Binder design against a YbjN domain protein

The target, a YbjN domain-containing protein from Corynebacterium vitaeruminis, poses a problem of mixed chemistry. Its site is largely a helical face where leucine, alanine and methionine lie among polar and charged side chains, with a strand and loops alongside. A binder has to cover the nonpolar surface while accommodating those polar groups. All structures and outcomes described here are model predictions, and none comes from an experiment.

Target sequence: MTTPITMARVAEILTRGNFTFSQTEAGGVVVPYSDFSLYLTVSDLLFMSTSRWRYEIPASRRAELADFVAERNSHLIAPAFTFQDTGSGYVLTLKSDHPIAGGLSTPQLVALLDTQIQLHAAAAGMLAARFPELVESHANGGKP

Starting minibinder: MTLKEAKEKLKKYAKKYGGNYPSFYYESLTLLENQVEIGKDPEEAYEKAMSLLERFYEAEEEE

The binder meets the site mainly through its second and third helices and their neighboring loops. Each variant is built on the incumbent, the best design so far, and compared with it. Mutations are always in the binder, and target residues are marked as such.

Y26->E replaces a second-helix tyrosine resting against target I77. The calculation has no real preference between the two designs, so the incumbent stays. Glutamate still reaches I77, which suggests that this contact needs no aromatic ring.

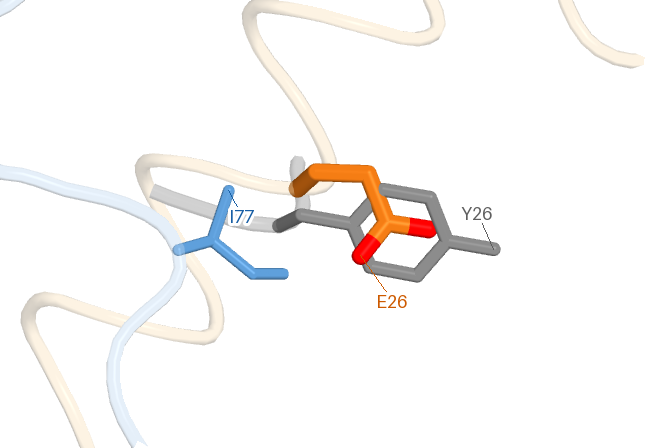
Y26->E beside target I77, with the old side chain gray, the new one orange and target residues blue. Dashes in these pictures mark polar contacts in a single prediction; a bond that most other predictions lack is treated as absent in the text.

N34->S shortens a second-helix asparagine that lies against target M126. The calculation favors it, and S34 is carried forward. Serine only grazes target L76, A122 and M126, so the gain may come from removing a bulkier polar group from nonpolar surroundings.

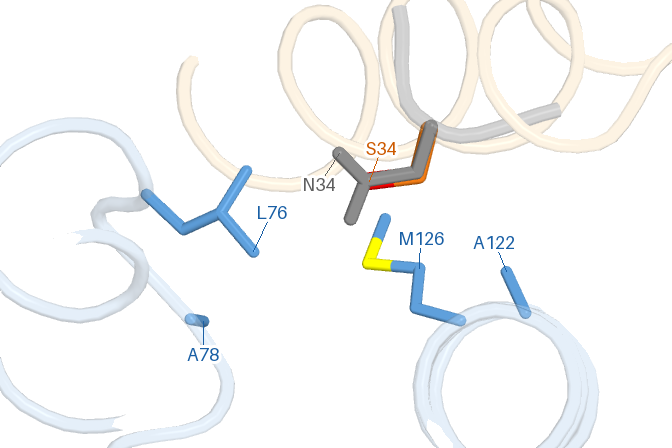
N34->S with target L76, A78, A122 and M126.

One turn back, T30->L changes a threonine in contact with target L119. This variant is strongly disfavored and is dropped. The model cannot place the binder reliably, leaving no contacts to interpret, though leucine may simply be too large for the space.

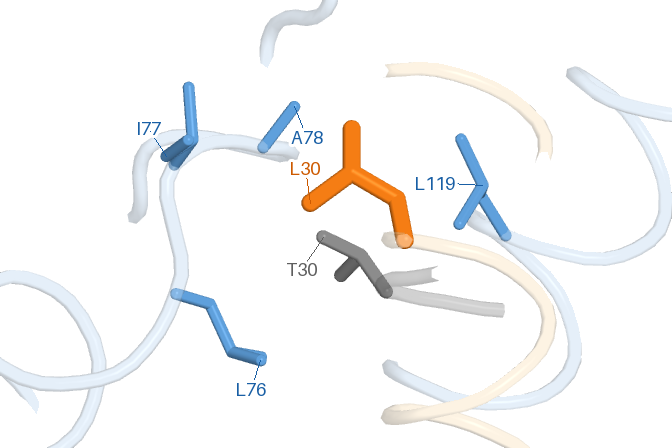
T30->L with target L76, I77, A78 and L119.

N20->K puts a positive charge at a loop position with no consistent target contact. The result is a tie, and N20 remains. Lysine finds no lasting partner either, as expected of a position outside the interface.

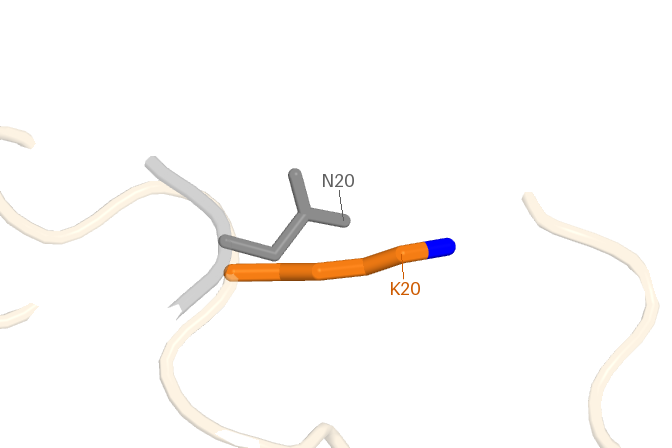
N20->K, with no target residue near enough to draw.

Y21->K + E60->M alters two loop residues, which in the incumbent only brush target L104 and Q108, respectively. The calculation disfavors the pair by a wide margin. K21 skims target A101 and G103, and M60 skims Q108. Such faint contacts do not explain the loss, and neither mutation can be singled out.

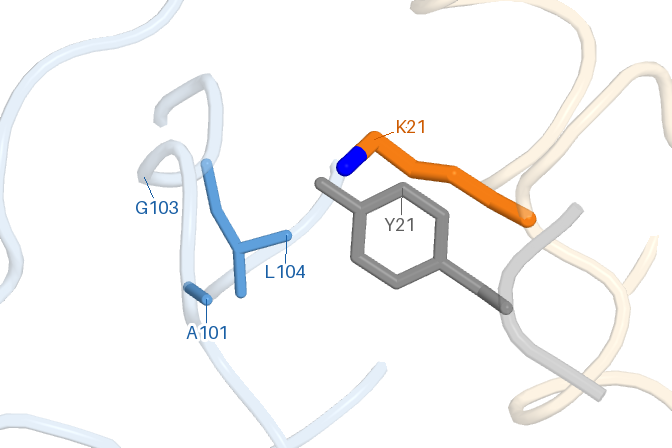
Y21->K with target A101, G103 and L104.

F56->H replaces a third-helix phenylalanine that sits against target L104, Q108 and A111 and hydrogen-bonds to Q108 through its backbone. Histidine is heavily disfavored. It keeps the Q108 contacts but loses L104 and A111, while binder F24 loses target A111 and T115. The two phenylalanines probably form a shared hydrophobic patch that a smaller, polar ring cannot sustain.

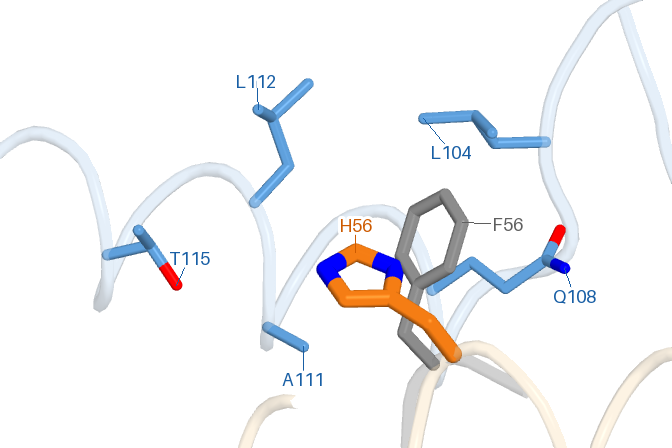
F56->H with target L104, Q108, A111, L112 and T115.

Next is E27->L + A59->G. In the second helix, E27 touches target A78, H98 and L119 and hydrogen-bonds to target S96, H98 and Q116, while A59, in a loop, rests on target P107. The pair is favored by the calculation, and both mutations join the incumbent. L27 lies against target H98, T115 and L119, G59 hardly reaches P107, and binder S23 and F24 gain contacts with H98. Burying a leucine plausibly costs less than burying a carboxylate, even a hydrogen-bonded one, but neither mutation is tested alone.

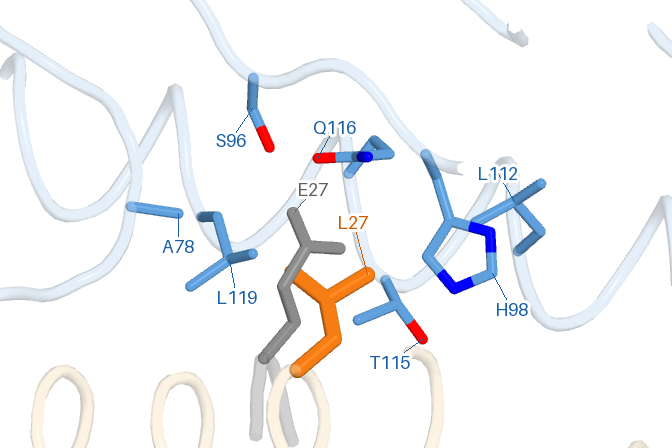
E27->L with target residues including S96, H98, T115, Q116 and L119.

Y21->I + K48->P changes a tyrosine now hydrogen-bonded to target Q108 and a third-helix lysine that forms a salt bridge with target D114. The calculation disfavors this variant. Neither new residue holds a target contact, and proline may also distort the helix, so the loss has several possible sources.

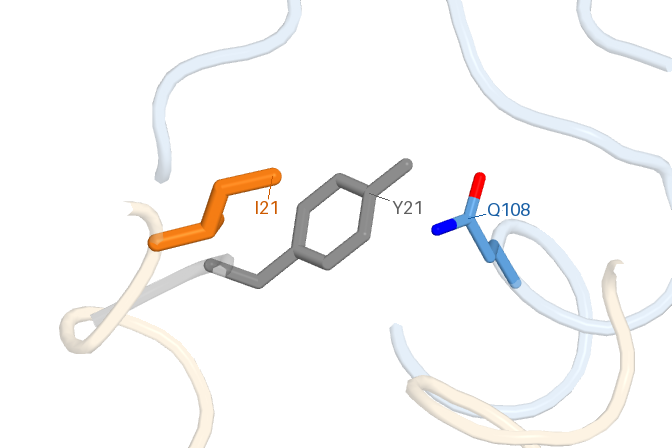
Y21->I near target Q108.

F56->N returns to the phenylalanine covering target L104, Q108 and A111. Here the calculation comes down strongly against the change. Asparagine offers only a hydrogen bond to Q108, and binder F24 shifts toward L104, losing target A111, L112 and its bond to H98. As with histidine, polar contact seems a poor substitute for hydrophobic bulk.

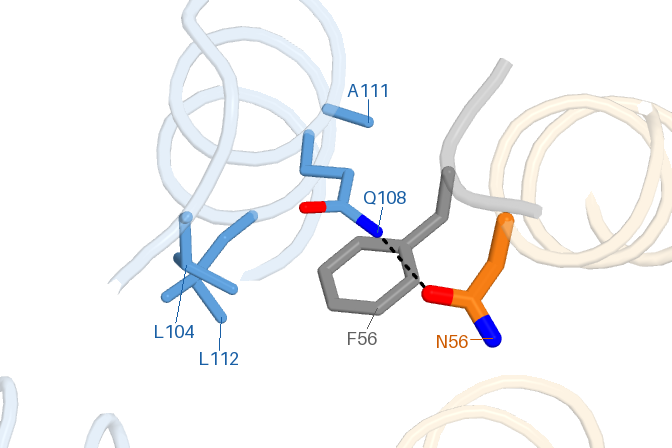
F56->N with target L104, Q108, A111 and L112.

K48->R keeps the charge of the lysine paired with target D114. It is neither favored nor disfavored, and lysine stays. Arginine gives up the salt bridge but leans on target Q118 and hydrogen-bonds to it, apparently an even trade.

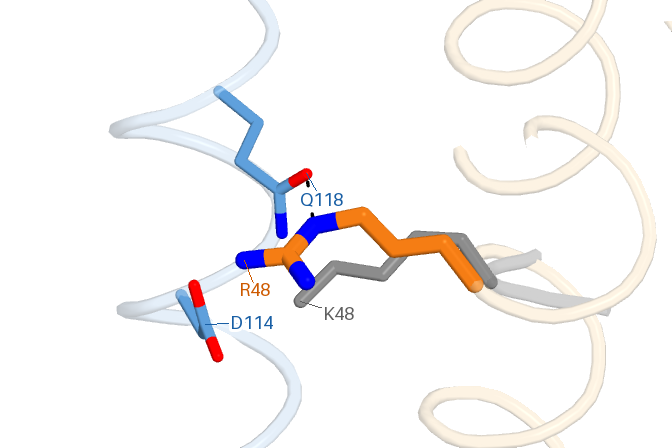
K48->R with target D114 and Q118.

F24->V + L52->K changes both interface helices. F24 contacts target H98, A111, L112 and T115, with a backbone hydrogen bond to H98, and L52 covers target A111, D114 and T115. The combination is sharply disfavored. V24 scarcely reaches H98, and K52 forms a salt bridge with D114 as binder K48 loses its own. Binder L27 also loses target T115 and L119. The likely cost is lost nonpolar packing, though each mutation's share is unknown.

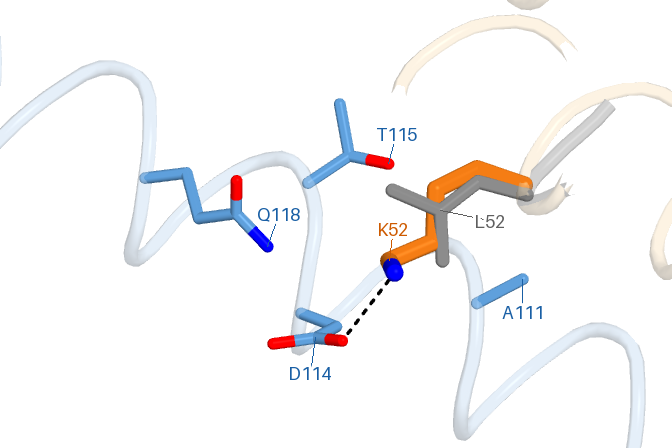
L52->K with target A111, D114, T115 and Q118.

S28->I enlarges a second-helix serine that has no regular contact with the target. The calculation favors the isoleucine, and this variant becomes the incumbent. I28 reaches target T115, probably extending the hydrophobic patch around that residue, which appears to outweigh the loss of binder T30's contact with target A78 and binder E37's with target M126.

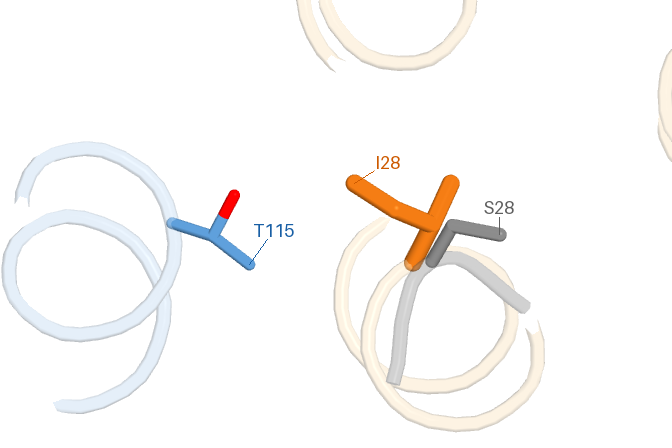
S28->I beside target T115.

K48->R + E60->A changes the lysine that pairs with target D114 and touches target Q118, along with a glutamate just within reach of target P107. The calculation is indifferent, so neither is kept. R48 retains only Q118, and A60 brushes target S105 and Q108. Neither the salt bridge nor the glutamate looks essential.

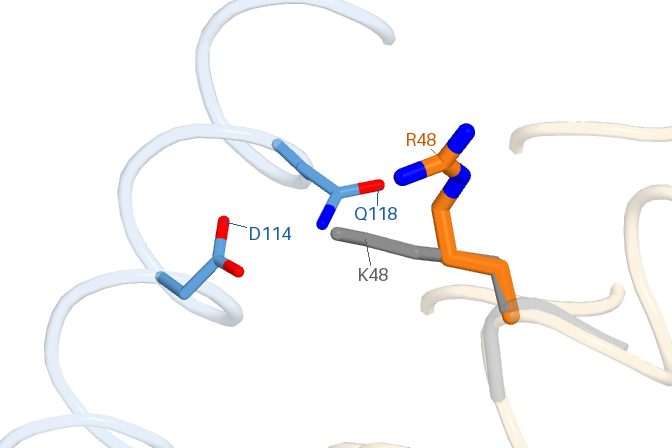
K48->R from the double mutant, with target D114 and Q118.

K48->R is then tried alone on the same incumbent, again replacing the lysine at target D114 and Q118. It comes out level, and K48 remains. Arginine once more contacts and hydrogen-bonds to Q118, suggesting that either long basic side chain serves.

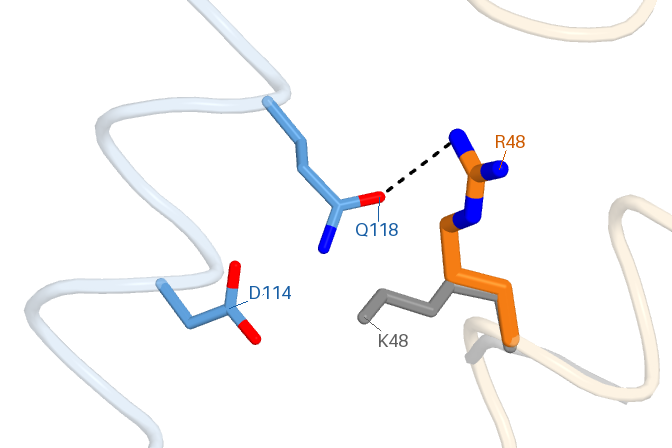
K48->R alone, with target D114 and Q118.

F24->G removes the ring that spans target H98, A111, L112 and T115. Glycine is disfavored by the calculation. The backbone hydrogen bond to H98 survives, but the side-chain packing disappears, and binder Y21 loses its bond to target Q108. This single mutation suggests that the ring itself contributes to predicted binding.

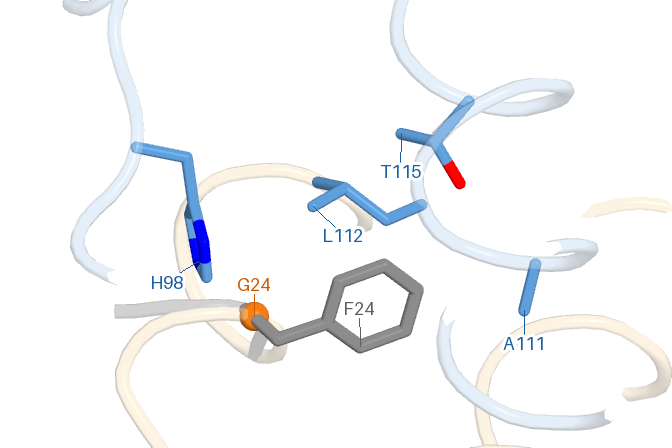
F24->G with target H98, A111, L112 and T115.

F24->N + L52->Y replaces that same ring together with the leucine over target A111, D114 and T115. The calculation disfavors the pair. N24 only hydrogen-bonds to target H98, while Y52 keeps A111 and D114, adds a hydrogen bond to D114 and loses T115. The new bonds seem not to repay the lost packing, though the tyrosine's own effect is unresolved.

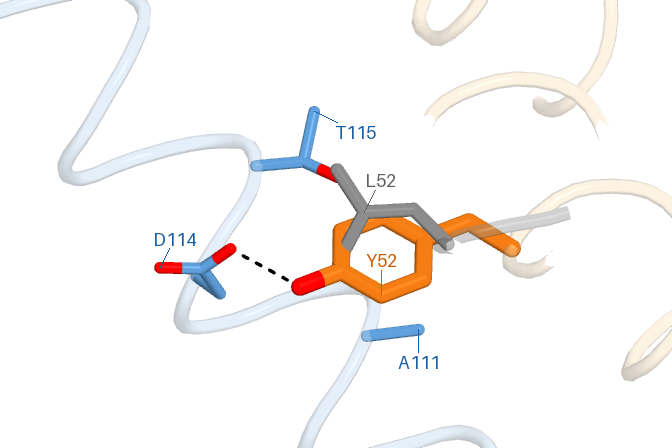
L52->Y with target A111, D114 and T115.

Y26->E is revisited in an incumbent whose tyrosine no longer holds a target contact. The calculation rates the two about equally, and tyrosine stays. Glutamate only grazes target I77, consistent with a peripheral position.

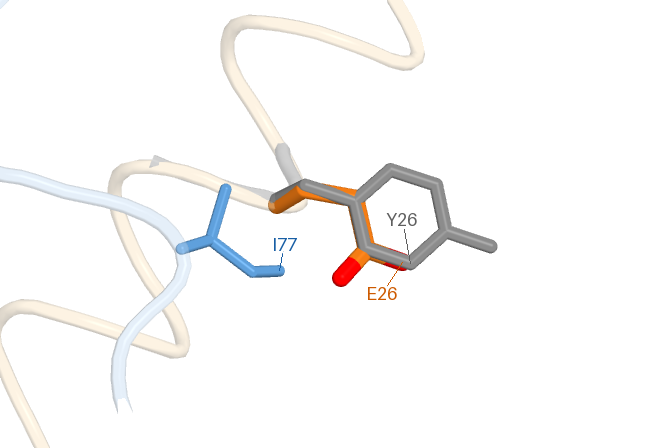
Y26->E in the updated incumbent, near target I77.

E62->V changes a loop glutamate near the C-terminus that has no stable target partner. The outcome is essentially unchanged, so the mutation is not kept. Valine settles against target P107, but a contact from a probably flexible tail seems to add little.

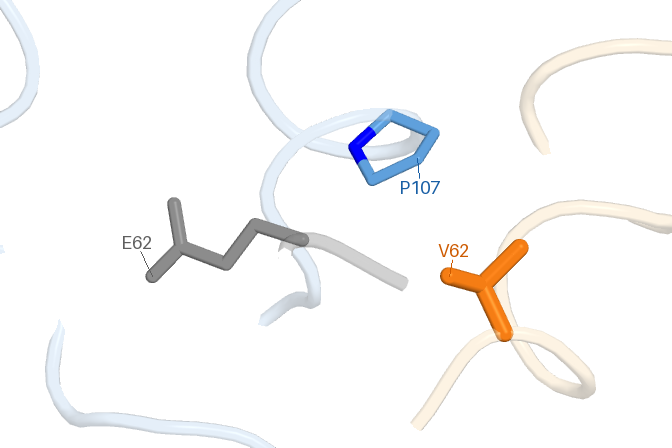
E62->V near target P107, with the old binder laid onto the new pose.

The best design overall carries E27->L + S28->I + N34->S + A59->G. The calculation favors it strongly over the start and predicts its interface with confidence.

Its sequence: MTLKEAKEKLKKYAKKYGGNYPSFYYLILTLLESQVEIGKDPEEAYEKAMSLLERFYEGEEEE

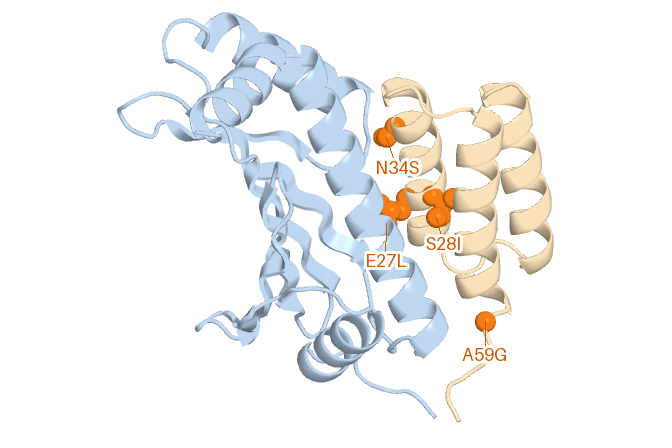
The final complex, with the target pale blue, the binder pale orange and side chains that differ from the start as orange spheres.

For this target, the predictions favor a continuous hydrophobic face centered on target A111, T115 and L119. The clearest needs are large nonpolar rings at binder positions 24 and 56, with F24 spanning target H98, A111, L112 and T115, and F56 covering target L104, Q108 and A111. Aliphatic side chains fill in around them: I28 at target T115, and L27, favored together with G59, at target T115, Q116 and L119. Binder L31, L52 and I38 extend the modelled face, though none is mutated alone. Smaller residues suit positions 30 and 34, where threonine and serine are preferred.

The rim is more permissive. Position 48 accepts lysine or arginine near target D114 and Q118, and the changes tried at 20, 26 and 62 make little difference. The salt bridge from binder E37 to target R72 is present but untested. Y21 is prudent to keep, although it is only ever replaced in paired mutations. The predictions argue against leucine at 30, probably against proline at 48, and above all against giving up either phenylalanine for a smaller or polar side chain, even one that makes a hydrogen bond.